# Single-residue swaps at a nanobody interface with ribosomal protein mL53

The target is the large ribosomal subunit protein mL53 from Yarrowia, and the binder is a nanobody. Residues are numbered sequentially along each chain.

Target sequence (mL53, possibly one domain of it): MITKYFTNIAVQFKASSAGAHTARTFLAAIPLSAKTGGTKIVAKVLPEAGNGEDKIEVKFKDGHVIKVDPKLGKFVDLSRQFDSHSQKLKIAEKIDA

Starting nanobody: QVQLQESGGGLVQTGGSLRLSCKASGRSFIILAMAWSRQAPGKQREFVASIIWPNGRAYYSGSVKGRFTVSRDNAKETVYLQMNDLKPEDSAVYYCAAKVLERGPEPYELNEYWGRGTQVTVSS

In silico complex, binder last:
């Protein structure tokens, strides 16, 4: 998963939800260098009884935001969605050189 | 705070086997991944194996693939490294690492911890 172009990562999930596995796998895939490189990472473990919904949200350096429900996809599919936008930013960075 | 305690190191003959263990302990944390690295005298620390905690998927360096197996016990919060067909080149201090979500003042923080290491020595 390409994290170079992320500015913000927000993950929230209920521990027992169908999305919890994907949400934790996504968090495990984030290199610690992203945190030290300035990406803001926020994680919440939601109360089981509350109305909160599972979410993975990524904000990119161009201000683009992708919000996904980890219950609706596997990590590989979510990673491809984020990488698709990162590739656009990588190409744009080279053209502006 | 999370603490990692390695065990199972020792002296073994070439072709022998050892099983390393590393237990994670502490207050209010969720393990995301655990890993093994090693460092021989005069060499840089190198990656050995890792395991993604939710799905159990394992990754290996080329030098140990097929000989070493990483596994986990969720209930014990423990990672294992089964080392088979050991060679003198495998002699090193083996370090355990953990990537965790750690409860601070909300929200949770992504942190990484390392153990003190355990010595593995493979004799001819």
């Amino acid at each position: 998963m390409i994290t170079k172009y992320f500015t913000n990562i927000a993950v929230q999930f209920k521990a027992s939800s169908a999305g919890a596995h994907t949400a934790r796998t996504f968090l495990a895939a984030i290199p610690l260098s992203a945190k030290t490189g300035g990406t803001k990472i926020v994680a919440k473990v939601l109360p089981e009884a509350g109305n909160g919904e599972d979410k993975i949200e990524v904000k990119f350096k161009d201000g683009h935001v992708i919000k996904v429900d980890p219950k609706l996809g596997k990590f590989v599919d979510l990673s491809r969605q984020f990488d698709s936008h990162s590739q656009k930013l990588k190409i744009a960075e080279k053209i502006d050189a | 705070q999370v603490q990692l305690q390695e065990s199972g190191g020792g002296l073994v003959q070439t072709g022998g086997s050892l099983r390393l263990s590393c237990k994670a302990s502490g207050r209010s944390f969720i393990i995301l991944a655990m890993a093994w690295s090693r460092q021989a005298p005069g060499k840089q620390r190198e990656f050995v194996a890792s395991i993604i905690w939710p799905n159990g998927r394992a990754y290996y360096s080329g030098s140990v693939k097929g000989r070493f197996t990483v596994s986990r016990d969720n209930a014990k919060e423990t990672v294992y490294l089964q080392m088979n067909d050991l060679k003198p080149e495998d002699s090193a201090v083996y370090y355990c690492a953990a990537k965790v979500l750690e409860r601070g003042p909300e929200p949770y923080e992504l942190n990484e911890y390392w153990g003190r290491g355990t010595q593995v020595t493979v004799s001819s």

All structures and all effects on binding described here are computed by a structure prediction model, not measured in a laboratory, and whether any of these designs really binds is unknown.

## E112Y

The first round takes the starting nanobody as its baseline and replaces Glu112, late in CDR3, with tyrosine. The swap is predicted to weaken binding. In the baseline, Glu112 lies against the target's Leu32, a contact that makes no use of its negative charge. With Tyr112 the model does not settle on a placement it trusts, so no new contacts can be read and the cause stays open. The starting design remains the baseline.

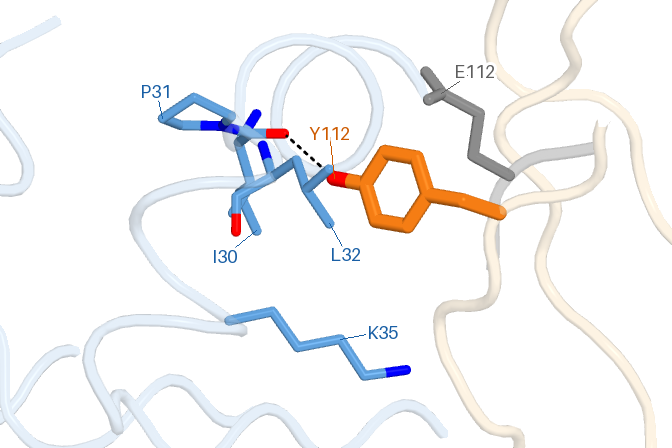
E112Y in close-up, with the old side chain gray, the new one orange, and target residues Ile30, Pro31, Leu32 and Lys35 blue. In every panel, a dashed line is a polar contact in that particular model; the text counts only contacts that most of the models share.

## K99M

Lys99, at the start of CDR3, becomes methionine. The variant is expected to be a much weaker binder. In the baseline, the lysine side chain hydrogen-bonds to the backbone of the target's Ala28 and Ile30 and also rests against Ala28. Methionine is similar in length but has no charge and cannot form those hydrogen bonds, which probably accounts for much of the loss. The pose of Met99 is itself uncertain, and the baseline is unchanged.

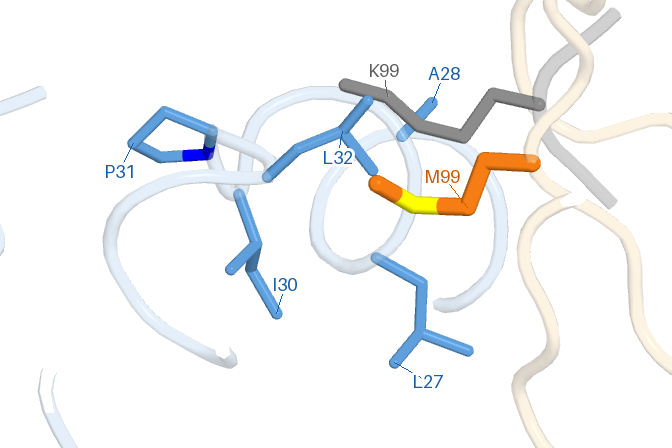
K99M in close-up, with target residues Leu27, Ala28, Ile30, Pro31 and Leu32.

## P107A

This round trims Pro107, further along CDR3, to alanine. The swap is predicted to strengthen binding. Pro107 sits against the target's Val42, whereas Ala107 makes only light contact with Val42, Ala43 and Lys44. The contacts therefore do not explain the gain; one possibility is that the smaller side chain lets this stretch of the loop settle more easily against the target. P107A is carried forward, and the design containing it is the new baseline.

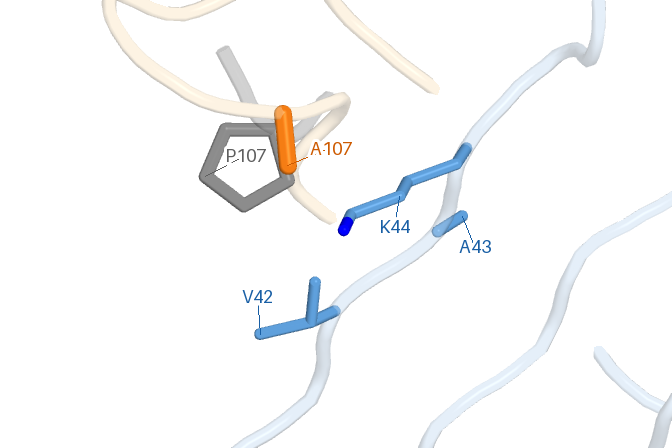
P107A in close-up, with target residues Val42, Ala43 and Lys44.

## Y108Q

Next to the new alanine, Tyr108 is exchanged for glutamine. The result is expected to be a weaker binder. Tyr108 pairs with the target's Ala43, backbone to backbone, while its side chain covers Ala43 and Val45. Gln108 keeps all of this, and its side chain adds a hydrogen bond to the backbone of Val45. Elsewhere, however, the binder's Leu101 loses its contact with Ala43. A polar chain is probably a poorer cover for the nonpolar Ala43 and Val45 than an aromatic ring, even with the extra hydrogen bond. The baseline keeps Tyr108.

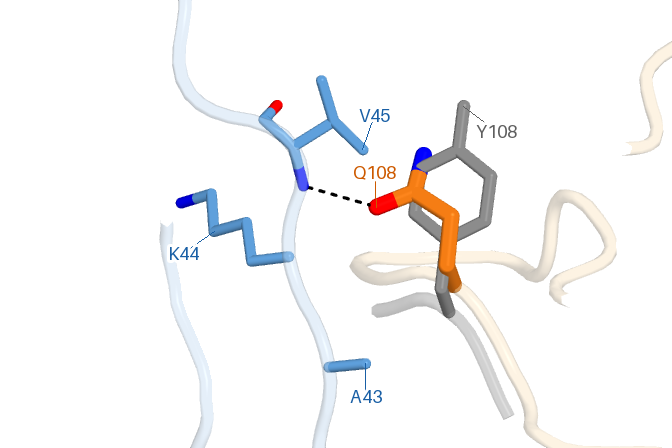
Y108Q in close-up, with target residues Ala43, Lys44 and Val45.

## L32I

Attention moves to CDR1, where Leu32 is changed to isoleucine. The swap is predicted to weaken binding severely. Leu32 nestles among Arg24, Leu27 and Ala28 on a target helix. Isoleucine has the same size and the same nonpolar character, so the likely difference is shape: its branch lies closer to the backbone, which may not suit this site. With no trustworthy placement for Ile32, that remains a guess. Leu32 stays in the baseline.

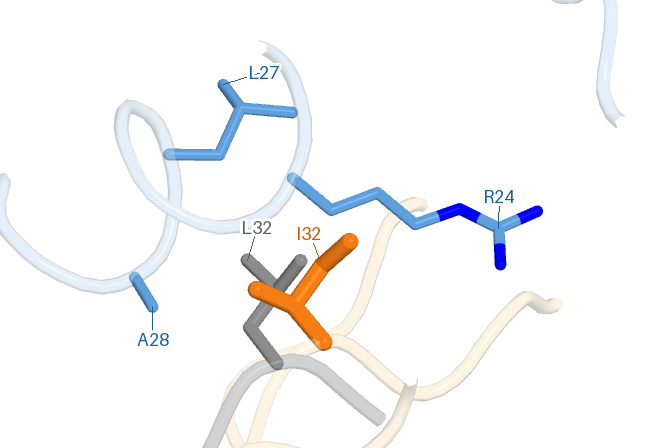
L32I in close-up, with target residues Arg24, Leu27 and Ala28.

## Y108I

Back at position 108, tyrosine gives way to isoleucine. This variant is expected to be a much weaker binder. The baseline residue offers a broad aromatic face to the target's Ala43 and Val45 in addition to its backbone pairing with Ala43. Isoleucine is nonpolar but smaller and not aromatic, so it probably covers these residues less well. The model gives no dependable position for Ile108, and whether the backbone pairing survives cannot be told. The swap is not kept.

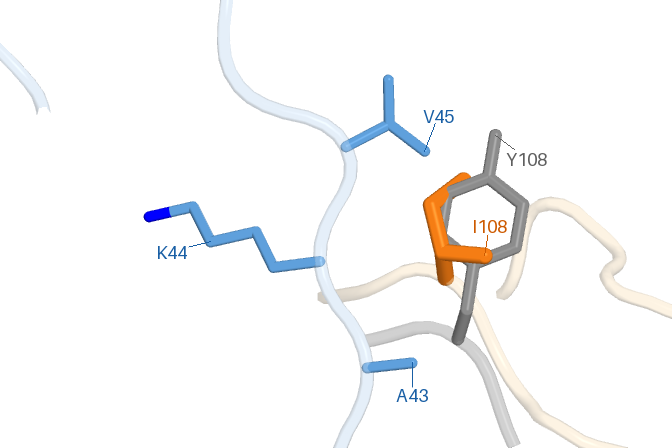
Y108I in close-up, with target residues Ala43, Lys44 and Val45.

## K99P

Proline now takes the place of Lys99 in CDR3. Binding is predicted to weaken greatly. As before, the lysine it replaces supplies side-chain hydrogen bonds to the backbone of the target's Ala28 and Ile30. Proline's short, nonpolar ring can supply neither, and that is the simplest explanation for the drop. How Pro99 would sit is not resolved with any confidence. The baseline retains Lys99.

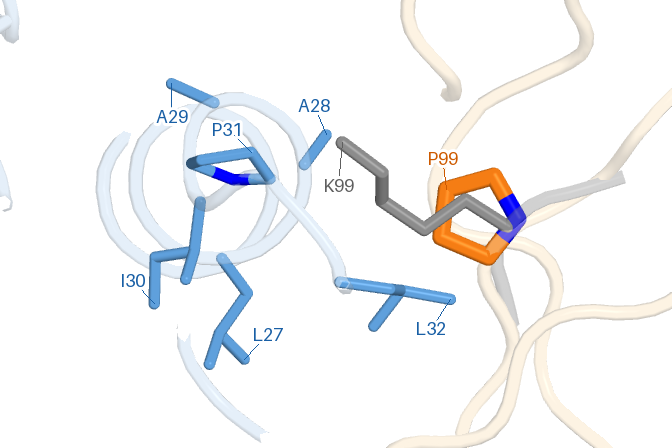
K99P in close-up, with target residues Leu27, Ala28, Ala29, Ile30, Pro31 and Leu32.

## P54L

In CDR2, Pro54 is replaced by leucine. The swap is expected to make a weaker binder. Both residues rest against the target's His21 and Arg24, so the direct contacts are the same. The changes appear nearby: the binder's Leu32 no longer touches Arg24, and its Ile52 no longer touches Ala28. Leucine is larger than proline and may crowd this edge of the interface enough to disturb its neighbours. Pro54 remains in the baseline.

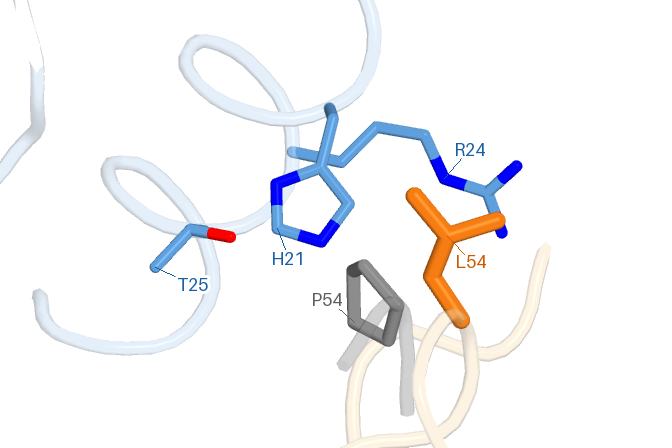
P54L in close-up, with target residues His21, Arg24 and Thr25.

## Y108L

Leucine is the next residue placed at position 108. It is predicted to weaken binding. Like isoleucine, it exchanges the aromatic ring over the target's Ala43 and Val45 for a smaller aliphatic group, and reduced coverage of those residues is a reasonable explanation. Leu108 has no reliable modelled placement here, so no contact can confirm it. The baseline is still the starting design plus P107A.

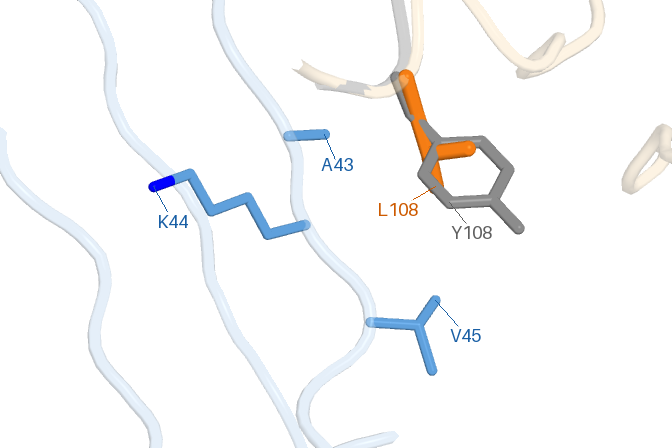
Y108L in close-up, with target residues Ala43, Lys44 and Val45.

## E112Y, with P107A in place

The first swap returns, now in a baseline that carries Ala107. Once more, E112Y is expected to be a weaker binder. This time the tyrosine is placed clearly: its side chain hydrogen-bonds to the backbone of the target's Ile30, Pro31 and Leu32, and it lies against Leu32 and Lys35. Glu112 touches only Leu32. On contacts alone Tyr112 looks richer, so they do not explain the result, and they show that a longer list of contacts need not mean stronger predicted binding. Glu112 stays.

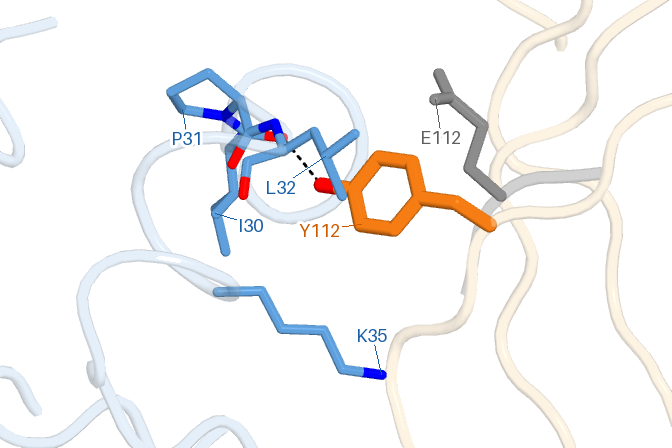
E112Y in close-up on the baseline with P107A, with target residues Ile30, Pro31, Leu32 and Lys35.

## P54V

Pro54 in CDR2 is tried as valine. The swap is predicted to strengthen binding. Val54 rests against the target's His21 and Arg24, exactly as proline does, so the listed contacts do not account for the gain. Valine is smaller than leucine, and a compact nonpolar side chain may simply fit here without crowding. P54V is carried forward, and the baseline now holds P107A and P54V.

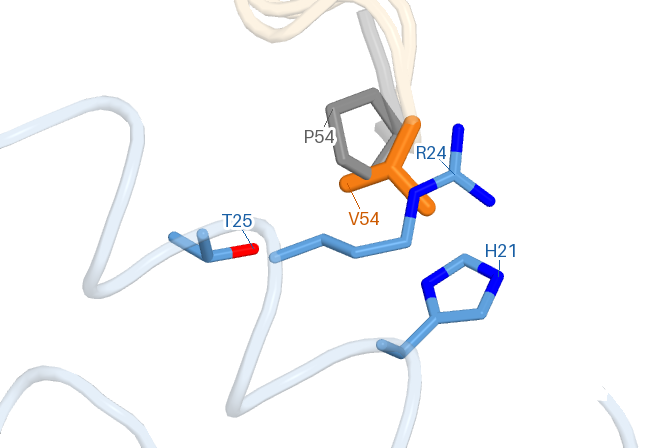
P54V in close-up, with target residues His21, Arg24 and Thr25.

## L32V

CDR1 is revisited with valine in place of Leu32. The variant is expected to be a much weaker binder. In the current baseline, Leu32 packs against Leu27 and Ala28 of the target. Valine is nonpolar too, but shorter, and probably fills the space beside these helix residues less completely. Its position is not modelled with confidence, so the lost contacts cannot be listed. Leu32 is retained.

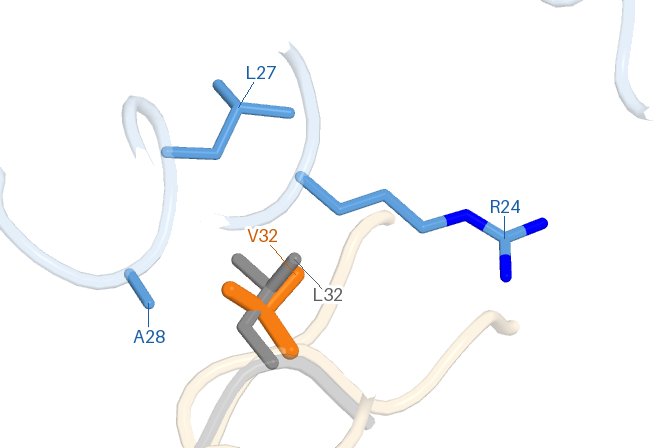
L32V in close-up, with target residues Arg24, Leu27 and Ala28.

## Y108L, with P107A and P54V in place

Leucine at position 108 is tested again, now alongside Val54. As before, it is predicted to weaken binding. Here its placement is clear. Leu108 preserves the backbone pairing with the target's Ala43 and still covers that residue, but the contact with Val45 is gone. Ala107 next door gains a contact with Val42, which evidently does not compensate. The smaller side chain probably leaves Val45 less well covered than tyrosine does. The baseline is unchanged.

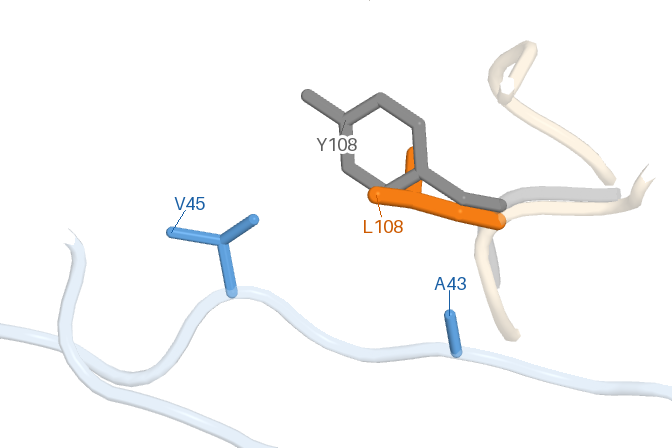
Y108L in close-up on the baseline with P107A and P54V, with target residues Ala43 and Val45.

## K99R

Lys99 is replaced by arginine, the other long, positively charged residue. Binding is predicted to weaken greatly. Charge is conserved, so charge alone cannot be what the site requires. Arginine's head group is bulkier than lysine's and may not fit where Lys99 reaches the backbone of the target's Ala28 and Ile30. The model offers no firm pose for Arg99 against which to check this. Lysine stays.

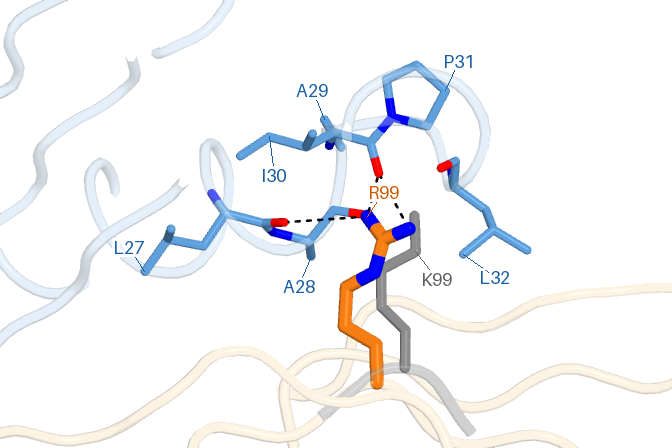
K99R in close-up, with target residues Leu27, Ala28, Ala29, Ile30, Pro31 and Leu32.

## E112F

Position 112 now receives phenylalanine in place of glutamate. The swap is expected to give a stronger binder. Glu112 touches only the target's Leu32, whereas Phe112 spreads over Pro31, Leu32 and Lys35. An uncharged aromatic ring is better suited than a carboxylate to this largely nonpolar surface, which likely contributes to the gain. E112F is carried forward, and the baseline becomes P107A/P54V/E112F.

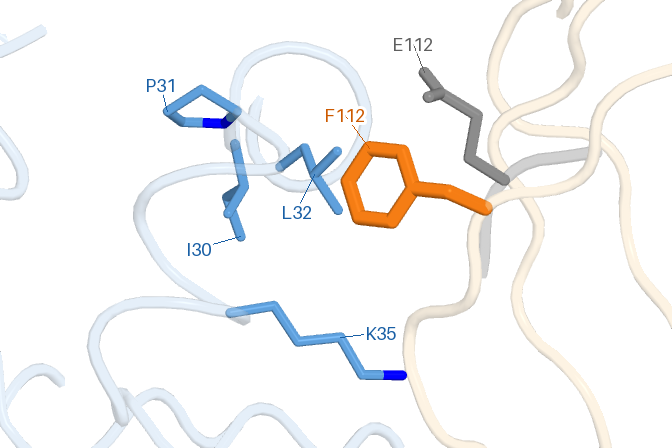
E112F in close-up, with target residues Ile30, Pro31, Leu32 and Lys35.

## L101R

In CDR3, Leu101 is changed to arginine. This is predicted to weaken binding severely. Leu101 sits between the target's Leu27 and Ala43, both nonpolar. Arginine brings a positive charge and a larger side chain, and burying that charge among such neighbours is likely to be costly. No confident arrangement emerges for Arg101, and the swap is dropped.

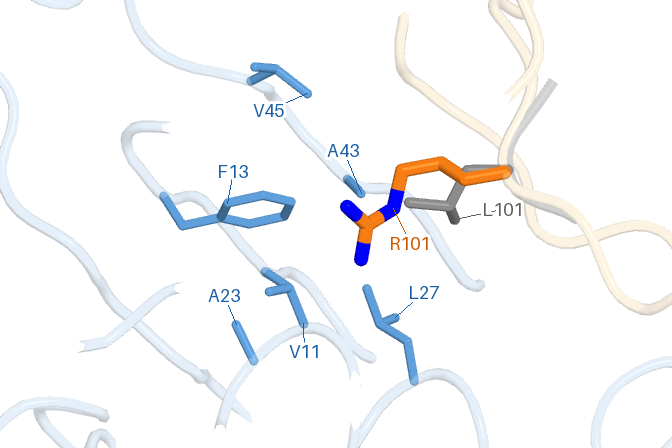
L101R in close-up, the variant laid onto the earlier design's pose, with target residues Val11, Phe13, Ala23, Leu27, Ala43 and Val45.

## Y108F

Phenylalanine replaces Tyr108, a change that removes only the hydroxyl group. Predicted binding is essentially unchanged. Phe108 keeps the backbone pairing with the target's Ala43 and the packing on Ala43 and Val45. The hydroxyl therefore seems to add little, and the aromatic ring appears to be the part that matters. With no gain to carry forward, the baseline keeps tyrosine.

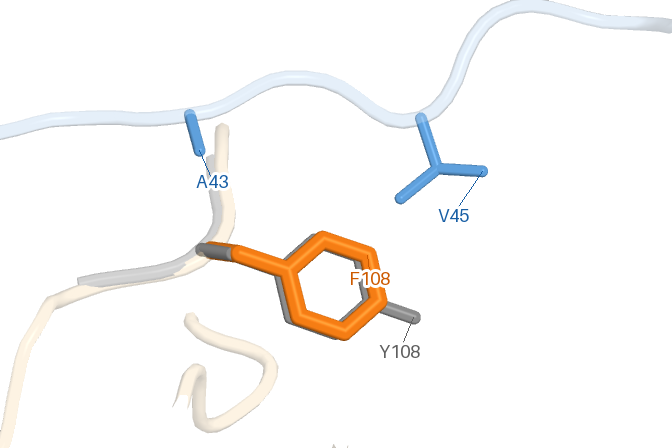
Y108F in close-up, with target residues Ala43 and Val45.

## L101I

Leu101 is exchanged for isoleucine. The variant is expected to be a weaker binder, though the drop is smaller than with arginine. Ile101 still packs against the target's Leu27 and Ala43, but the binder's Leu32 loses its contact with Arg24. The different branching of isoleucine may shift the packing slightly, an effect the direct contacts do not reveal. Leu101 remains.

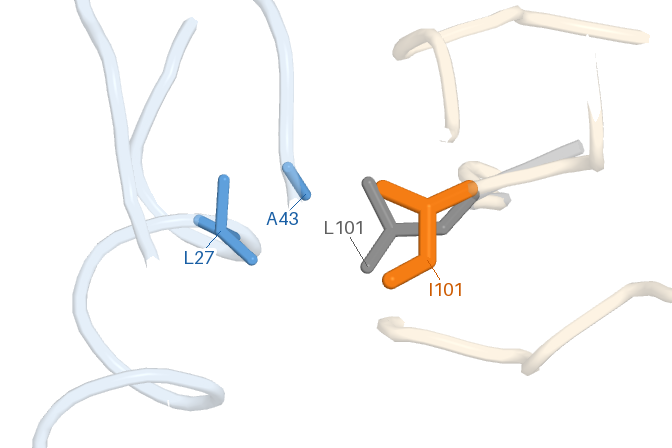
L101I in close-up, with target residues Leu27 and Ala43.

## The final design

The best design is the starting nanobody with P107A/P54V/E112F, and it is expected to be a much stronger binder than the start. Its modelled interface is held with moderate confidence.

Final nanobody: QVQLQESGGGLVQTGGSLRLSCKASGRSFIILAMAWSRQAPGKQREFVASIIWVNGRAYYSGSVKGRFTVSRDNAKETVYLQMNDLKPEDSAVYYCAAKVLERGPEAYELNFYWGRGTQVTVSS

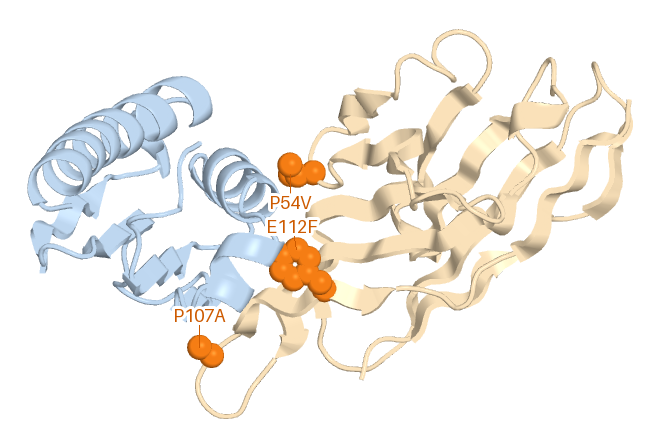
The whole final complex, with the target pale blue, the binder pale orange, and the side chains that differ from the start shown as orange spheres.

## What this target wants from a binder

The predictions favor a mostly nonpolar surface with one well-placed lysine. At position 99, lysine reaches the backbone of the target's Ala28 and Ile30; methionine, proline and arginine are all predicted to be much worse, so neither length nor charge is enough alone. Positions 32 and 101 favor leucine, which packs around the target's Leu27. Isoleucine is disfavored at both, as are valine at 32 and, strongly, arginine at 101.

Position 108 favors an aromatic ring over Ala43 and Val45. Tyrosine and phenylalanine are predicted to be about equal, while glutamine, leucine and isoleucine fall behind. Position 112 favors phenylalanine against Pro31, Leu32 and Lys35. Tyrosine there is predicted to be worse than glutamate, but it was tried before P54V was present, so the comparison with phenylalanine is not exact.

At position 54, beside His21 and Arg24, compact valine is favored over proline, and larger leucine is not. Alanine is favored over proline at 107, for reasons the contacts leave unclear. Asn111 and the backbone of Leu110 also hydrogen-bond to Lys35, but neither position was varied, so their importance is untested. What to avoid, on these predictions, is charge beside Leu27 and Ala43, loss of the ring at 108, and any replacement of Lys99 chosen only because it looks similar.